This is an account of a small two-helix protein, 63 residues long, modelled against a bacterial GxxExxY protein.

Target sequence: MCNNEDHDLSWRVIGLAIEVHRQLGPGLLERVYEECLCYELQQAGIPFLRQSRLPLRYKATELNCGFLIDLVIDNSLIVEIKSVDQILPVHEAQLLTHLRLSRIPLGLLMNFNTAVLKDGIRRRRV

Starting design: SLKERQNKDISAAIKPLKNVKEALEEFLKRAKERGEPNSKQARRAKRFLKQVKKRIKRLEKQQ

Structure prediction before any mutation:
């Protein structure tokens, strides 16, 4: 069953990202877009965690692995931020891995190095 | 006190703006190191950085 609040959250976050992209334009460092989006999330009162570490389970043992998620928003949405010439299959595979390991079902991959931000967004659900 | 609470709120608003400022400064430093201090992207970053600095100053005056 679709959760209307998850749909609403993703649209709210996309709207904030579009505002960041409108202010800055393409071609800046990834960190600039991340810091600006975090500022907008804070101003909107939307809770989030940055750079979340994911444990890897192997044979009922947790391994300390280096999987880091850019943003986990309201415990229900993953956002991965890029500033690259094009999205590659490895970027989408990484997002899917983060969704599966975190058990968060919805993710957005956002490439701010685009003329129109919406063309740089990939949505994935697991 | 009310004044102490107001100063805490103002400081919390300043912190993310300083993070944005530092990220913009890092971008501009790297652009200069690449020999591109006046690209379109660098000029936009400089203009936005100026706006961020003004906002930080405005908030600091309220403390």
């Amino acid at each position: 069953m679709c959760n209307n609040e998850d749909h609403d959250l993703s649209w709210r976050v996309i709207g904030l990202a579009i505002e960041v992209h409108r202010q800055l334009g393409p071609g800046l460092l990834e960190r600039v877009y991340e810091e600006c989006l975090c500022y907008e999330l804070q101003q909107a009162g939307i809770p989030f965690l940055r750079q979340s570490r994911l444990p890897l389970r192997y044979k009922a043992t947790e391994l300390n692995c280096g999987f880091l998620i850019d943003l986990v928003i309201d415990n229900s949405l993953i956002v991965e931020i890029k500033s690259v010439d094009q999205i590659l299959p490895v970027h989408e595979a990484q997002l899917l891995t983060h969704l599966r390991l975190s058990r968060i079902p919805l993710g957005l991959l956002m490439n701010f190095n685009t003329a129109v931000l919406k063309d740089g967004i990939r949505r994935r659900r697991v | 006190s009310l004044k102490e609470r107001q100063n805490k709120d103002i400081s919390a608003a300043i912190k993310p703006l300083k993070n944005v400022k530092e990220a913009l400064e890092e971008f501009l430093k790297r652009a200069k190191e690449r020999g591109e201090p006046n690209s379109k992207q660098a000029r936009r970053a400089k203009r936005f950085l100026k706006q961020v600095k003004k906002r930080i100053k405005r908030l600091e005056k309220q403390q």

In the model, the binder sat on one face of the target formed by the helix from Arg31 to Gln43, the end of the preceding helix around Leu24, and the loop from Gly25 to Leu29. The binder's helix 1 supplied most of the contacts. Its Pro16 and Leu17 lay against target Tyr39, Val20 against Glu35 and Cys36, Ala23 and Leu24 against Val32, and Phe27 and Arg30 against the loop at Leu29. The backbone of Ala12 hydrogen-bonded to Gln42. Helix 2 added Gln41, over Gly27 and Leu28, and Phe48, against Leu24 and Cys36.

Structures and binding effects alike are computational predictions here; nothing was measured. Each trial changed the working design, meaning the best one so far.

## Trial 1: L17F and R44H

The binder carrying L17F and R44H was predicted to engage the target far less strongly than the working design did, so the starting design stayed in place. Leu17 had rested on target Tyr39, while Arg44, on helix 2, had only grazed the stretch from Arg22 to Gly25. The model found no trustworthy placement for the variant, so its new contacts cannot be read, and the pair leaves open which mutation did the harm.

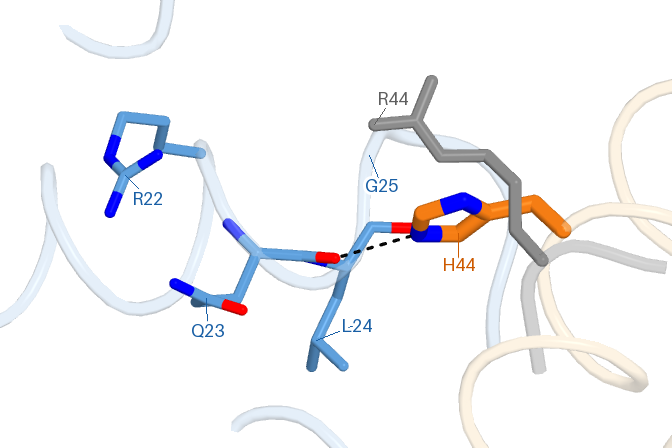
Close-up of R44H, with the old side chain in gray, the new one in orange and target residues Arg22, Gln23, Leu24 and Gly25 in blue. In every panel, a dashed line is a polar contact in that particular model; some don't hold up in repeat predictions, and the text doesn't count them.

## Trial 2: R30L and R44Y

Variant R30L, R44Y, scored against the target: a large predicted loss in affinity. The working design was unchanged. Arg30, near the end of helix 1, had lain against target Leu29, and Arg44 again had only a marginal role. Both mutations replaced a positive charge with an uncharged side chain, but the binder's position became too uncertain to show what either newcomer did.

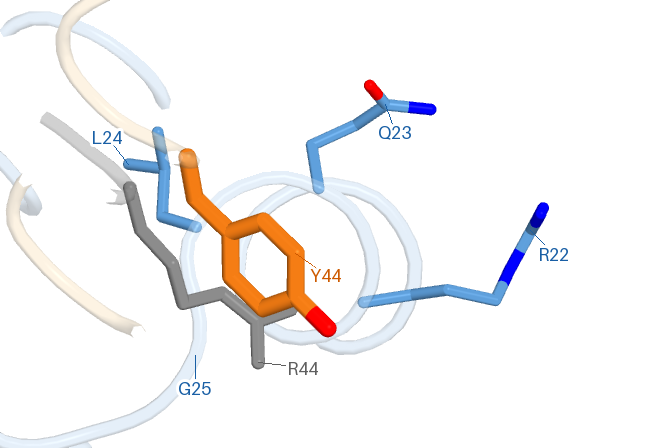
Close-up of R44Y, with target residues Arg22, Gln23, Leu24 and Gly25.

## Trial 3: R30Q

Carrying R30Q, the binder formed an interaction with the target predicted to be stronger than that of the working design, and the mutation was carried forward. Gln30 kept the contact with target Leu29 that Arg30 had made. Glutamine is polar but uncharged, so the gain may reflect the removal of a charge from beside a greasy leucine. That does not settle how leucine would do here, since R30L was tried only alongside R44Y.

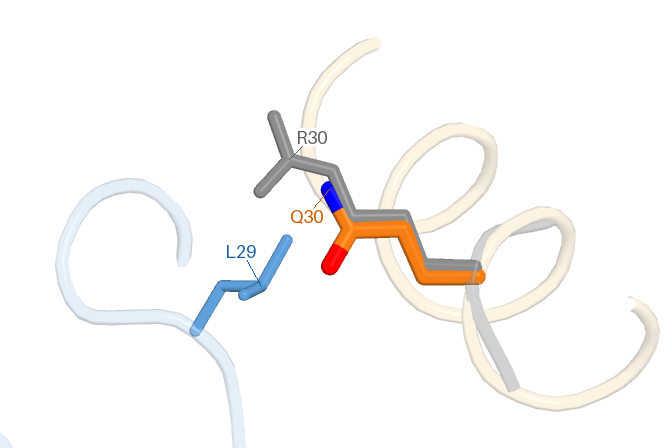
Close-up of R30Q, with target residue Leu29.

## Trial 4: V20A and Q41N

V20A with Q41N: the predicted call was far worse, and the working design kept Val20 and Gln41. Val20, in the middle of helix 1, had filled space against target Glu35 and Cys36; Gln41, at the start of helix 2, had covered Gly27. Both replacements are smaller, which may have left the surface poorly filled. No dependable pose emerged to test that, or to separate the two.

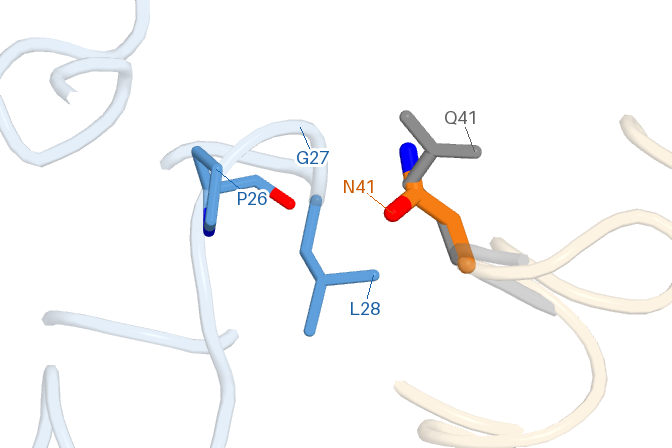
Close-up of Q41N, with target residues Pro26, Gly27 and Leu28.

## Trial 5: L17M

The L17M variant was predicted to engage the target far less strongly than the working design did, and Leu17 was kept. Met17 still lay against target Tyr39, just as Leu17 had, and both side chains are hydrophobic. The contacts therefore do not explain the size of the loss. What the trial does show is that position 17 can be sensitive on its own, even to a mild change.

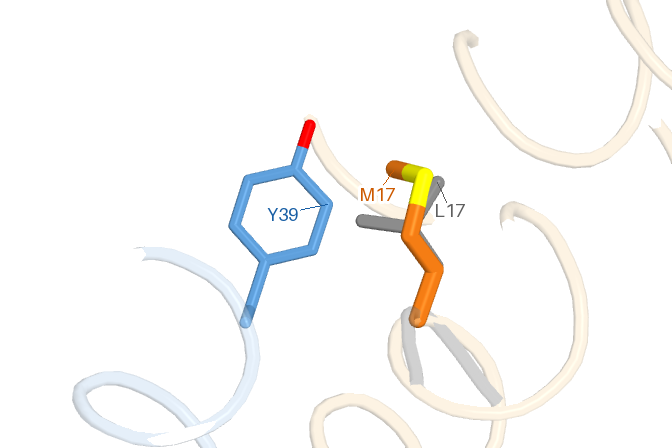
Close-up of L17M, with target residue Tyr39.

## Trial 6: A23L

Variant A23L, scored against the target: a large predicted loss in affinity. Ala23 stayed. This small residue on helix 1 had sat close to target Arg31 and Val32. Leucine is considerably larger, and a likely reading is that there was no room for it between the helices. The model could not place the variant reliably, so no replacement contacts can be described.

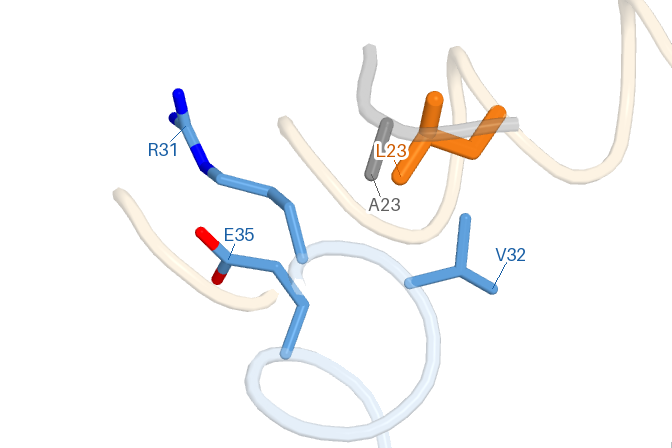
Close-up of A23L, with target residues Arg31, Val32 and Glu35.

## Trial 7: V20I and Q41P

Carrying V20I and Q41P, the binder formed an interaction predicted to be stronger than that of the working design, and both mutations were carried forward. Ile20 held on to target Glu35 and Cys36 and also reached Tyr39, as might be expected of a slightly larger hydrophobic side chain. Pro41 kept the contact with Gly27. Elsewhere, the side chain of Arg44 gained a hydrogen bond to the backbone of target Pro26. The trial does not divide the credit between the two mutations.

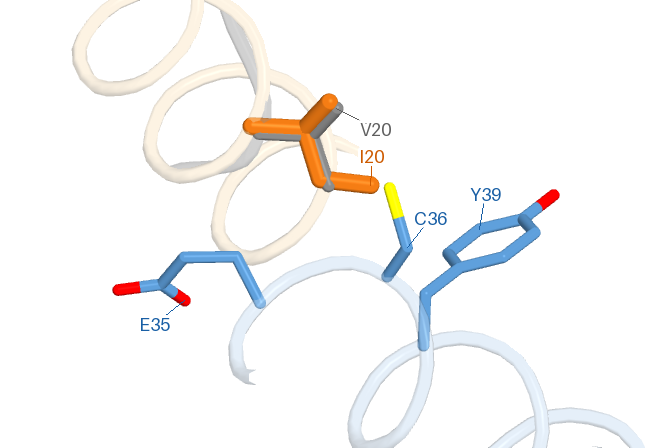
Close-up of V20I, with target residues Glu35, Cys36 and Tyr39.

## Trial 8: N19Y and R44W

N19Y with R44W: the predicted call was far worse, and neither was kept. Asn19 had rested against target Glu35. Arg44 was by now hydrogen-bonding to the backbone of Leu24 and Pro26 and touching Gly25. Tryptophan is bulky and uncharged, so it probably could not stand in for arginine there. The variant had no reliable pose, and the loss belongs to the pair.

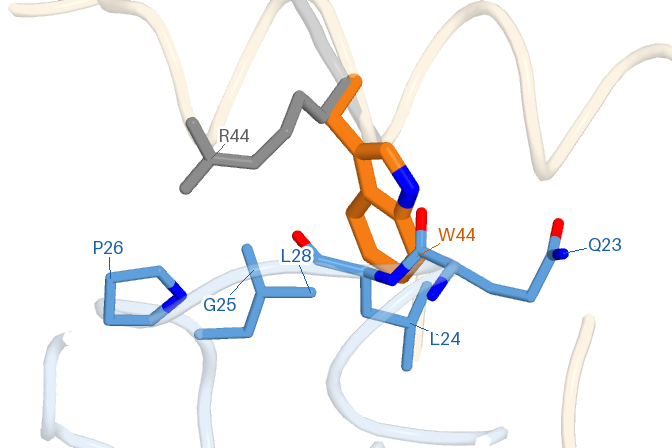
Close-up of R44W, the variant laid onto the earlier design's pose, with target residues Gln23, Leu24, Gly25, Pro26 and Leu28.

## Trial 9: F27H

The F27H variant was predicted to engage the target about as strongly as the working design did, which kept Phe27. His27 stayed against target Leu28 and Leu29, and its side chain added a hydrogen bond to the backbone of Leu29. Meanwhile, Phe48 on helix 2 lost its contact with Cys36. Histidine is aromatic but more polar than phenylalanine, and the new bond may have roughly offset what was lost.

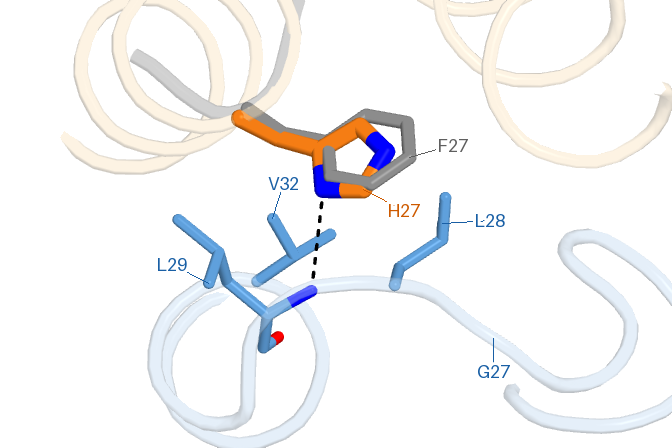
Close-up of F27H, with target residues Gly27, Leu28, Leu29 and Val32.

## Trial 10: P16L

Variant P16L, scored against the target: a predicted gain in affinity. The mutation was carried forward. Pro16, in the first half of helix 1, had touched only target Tyr39 in the working design; Leu16 touched Cys38, Tyr39 and Gln42. The backbone of Asp9 also gained a hydrogen bond to Gln42, and Asn19 gained one to Glu35, while Arg44 lost its bonds to the backbone of Leu24 and Pro26. The broader hydrophobic contact from leucine probably helped outweigh that loss.

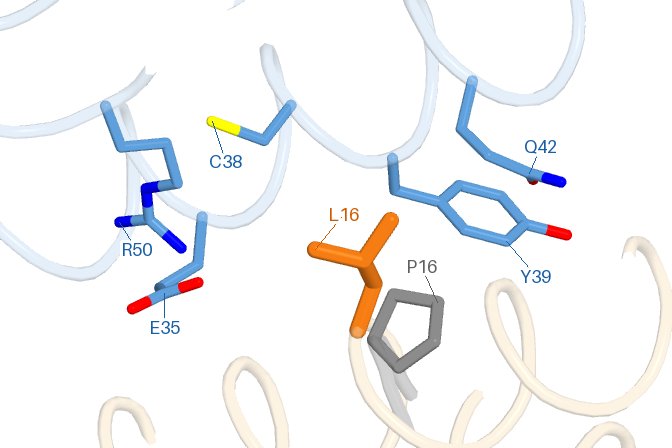
Close-up of P16L, with target residues Glu35, Cys38, Tyr39, Gln42 and Arg50.

## Trial 11: P41T

Carrying P41T, the binder formed an interaction predicted to match that of the working design, which kept Pro41. The contact moved from target Gly27 to its neighbor Leu28, and Arg44 came to rest against Leu24. One small loop contact had been exchanged for another, which fits the lack of any clear change.

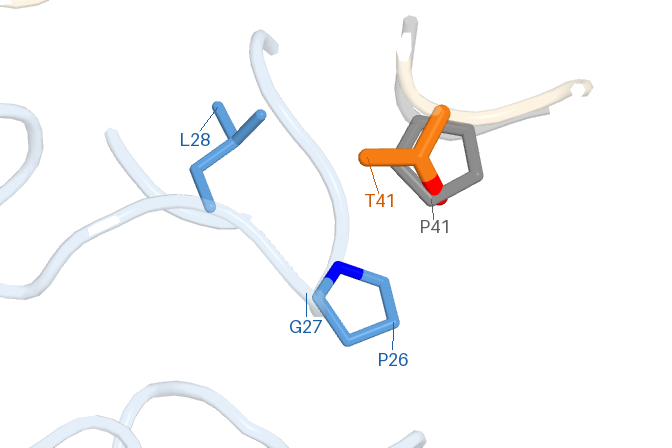
Close-up of P41T, with target residues Pro26, Gly27 and Leu28.

## Trial 12: F48S

F48S: the predicted call was far worse, and Phe48 was kept. Phe48 had been helix 2's main hydrophobic contact, set against target Leu24 and Cys36. Ser48 made no lasting contact, the binder shifted on the target, and helix 1 lost both the Asn19 hydrogen bond to Glu35 and the packing of Glu26 on Leu29. Serine is small and polar, so it probably could not anchor helix 2.

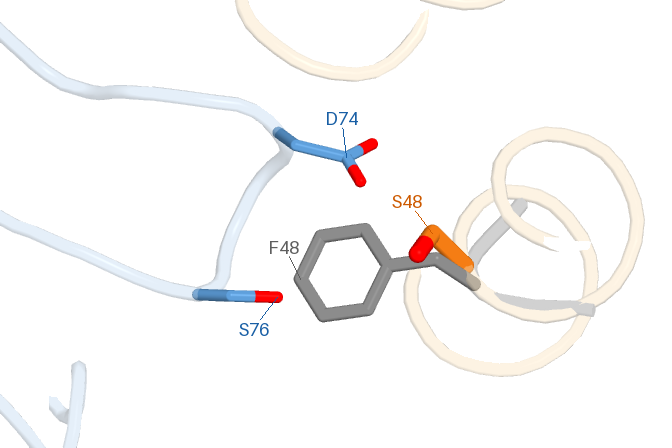
Close-up of F48S, the old binder laid onto the new pose, with target residues Asp74 and Ser76.

## Trial 13: A13V and L24M

The variant with A13V and L24M was predicted to engage the target less strongly than the working design did, so both original residues stayed. Val13 packed on target Tyr39, which Ala13 had only skimmed, and Met24 added target Leu24 and Leu28 to the binder's existing contact with Val32. Yet the hydrogen bonds from Asp9 to Gln42 and from Asn19 to Glu35 disappeared. Their loss may have cost more than the added packing gained, though the pair hides which mutation was responsible.

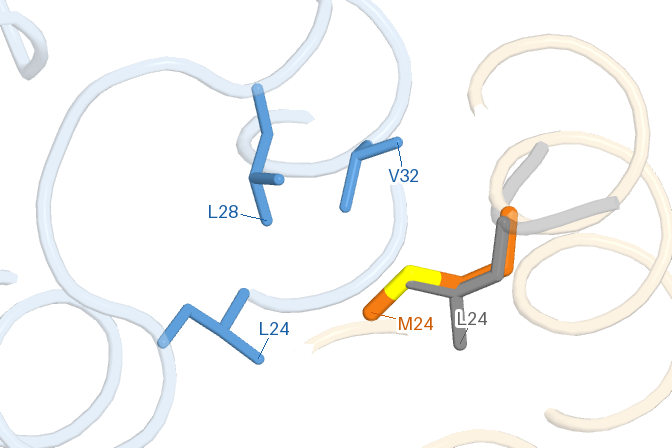
Close-up of L24M, with target residues Leu24, Leu28 and Val32.

## Trial 14: I20Y

Variant I20Y, scored against the target: a large predicted loss in affinity. Ile20 remained. It had packed on target Glu35, Cys36 and Tyr39. Tyrosine is much bulkier and carries a polar hydroxyl, so it was probably too large for a place that isoleucine filled. The model gave no reliable pose for the variant.

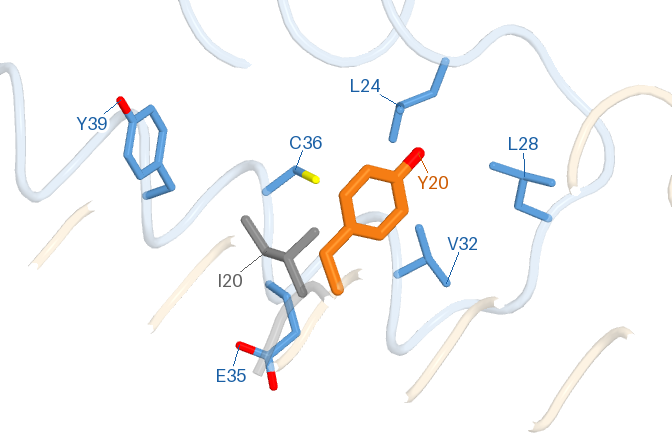
Close-up of I20Y, with target residues Leu24, Leu28, Val32, Glu35, Cys36 and Tyr39.

## Trial 15: F48L and R55A

Carrying F48L and R55A, the binder formed an interaction predicted to be weaker than that of the working design, and neither mutation was kept. Leu48 still met target Leu24 but not Cys36, and Ala55 lost the faint contact Arg55 had made with Tyr39. A new salt bridge between Glu26 and target Arg31 did not make up the difference. Leucine is hydrophobic but lacks phenylalanine's broad ring, which may account for part of the loss.

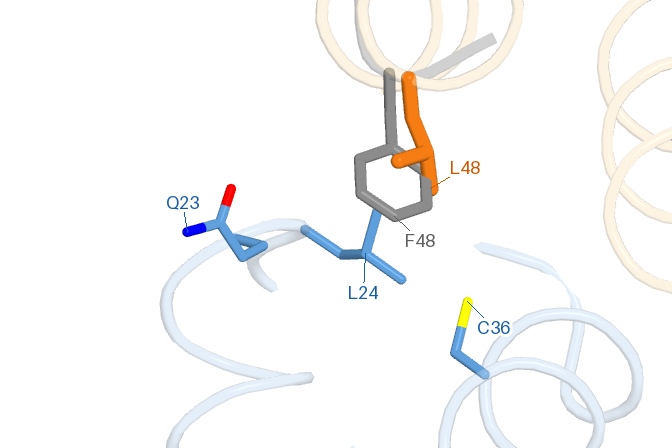
Close-up of F48L, with target residues Gln23, Leu24 and Cys36.

## Trial 16: P41T and A45M

P41T with A45M: the predicted call was far worse, and the working design stood. Met45 packed on target Leu24 and Leu28, where Ala45 had made only slight contact, and Arg44 hydrogen-bonded to the backbone of Gln23. Against that, Thr41 hardly met Leu28, and Glu26 lost Leu29. Since P41T alone had made no clear difference, suspicion falls on the larger side chain at 45, or on the combination.

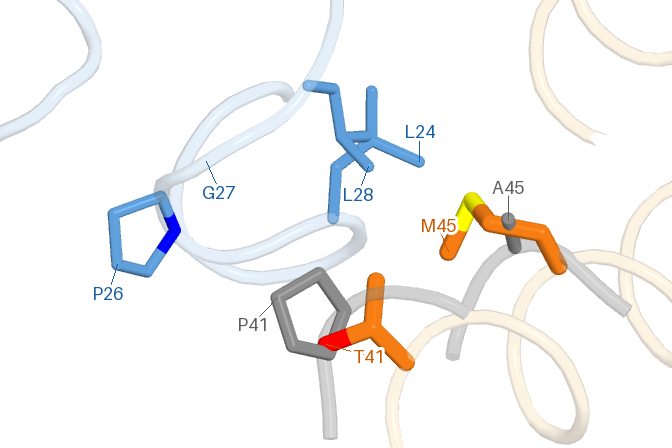
Close-up of P41T and A45M, with target residues Leu24, Pro26, Gly27 and Leu28.

## Trial 17: A13F

The A13F variant was predicted to engage the target less strongly than the working design did, and Ala13 was kept. Phe13 packed firmly on target Tyr39, Gln42 and Gln43, and Arg44 regained its hydrogen bonds to the backbone of Leu24 and Pro26. The bonds from Asp9 to Gln42 and from Asn19 to Glu35 were lost, however. The bulky ring may have disturbed the neighboring helix 1 contacts.

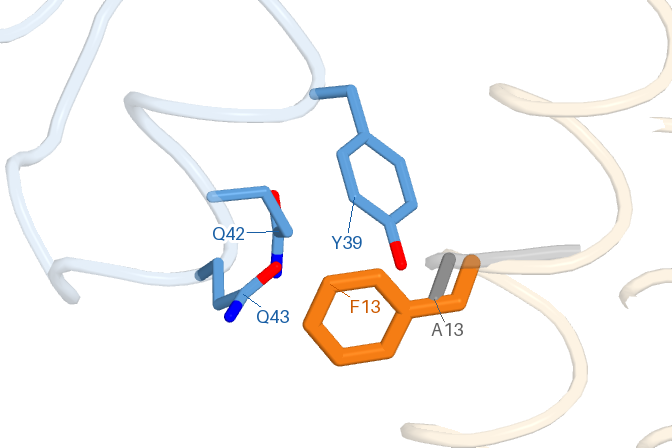
Close-up of A13F, with target residues Tyr39, Gln42 and Gln43.

## The best design

The overall best was the working design that emerged from trial 10, carrying P16L, V20I, R30Q and Q41P. It was predicted to bind far more strongly than the starting design, with a confidently modelled interface.

Final design: SLKERQNKDISAAIKLLKNIKEALEEFLKQAKERGEPNSKPARRAKRFLKQVKKRIKRLEKQQ

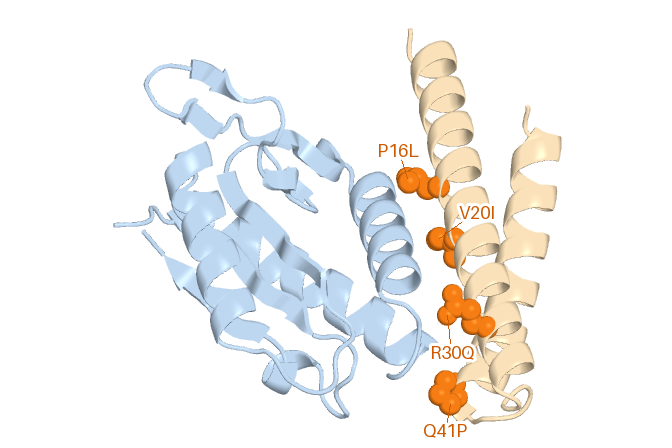
The whole final complex, with the target in pale blue, the binder in pale orange and the side chains that differ from the start as orange spheres.

## What this target wants from a binder

The predictions favor a hydrophobic strip along helix 1, facing the target's Val32 to Tyr39. Leucine suited position 16, and position 17 also called for leucine, since even methionine cost a great deal. Position 20 favored a mid-sized aliphatic residue: isoleucine appeared in an improved pair, alanine in a failed one, and tyrosine failed alone. Position 23 favored alanine, where leucine was probably too big. Position 13 also seems best kept small, as phenylalanine there brought a loss despite making more contacts.

Near the loop, position 27 accepted phenylalanine or histidine, and position 30 favored uncharged, polar glutamine over arginine. On helix 2, phenylalanine at 48 looks like the anchor: serine was far worse, and leucine was worse in a pair. Position 41 was tolerant, with proline and threonine about equal. Arginine at 44 is the cautious choice, because histidine, tyrosine and tryptophan all accompanied large losses, though never alone. A small residue at 45 is likewise prudent.

The broader lesson is that extra contact was no guarantee of a better prediction. Side chains that added packing at 13 or 45 came with losses, so what the predictions favor is filling this surface without disturbing the polar contacts to Glu35 and Gln42.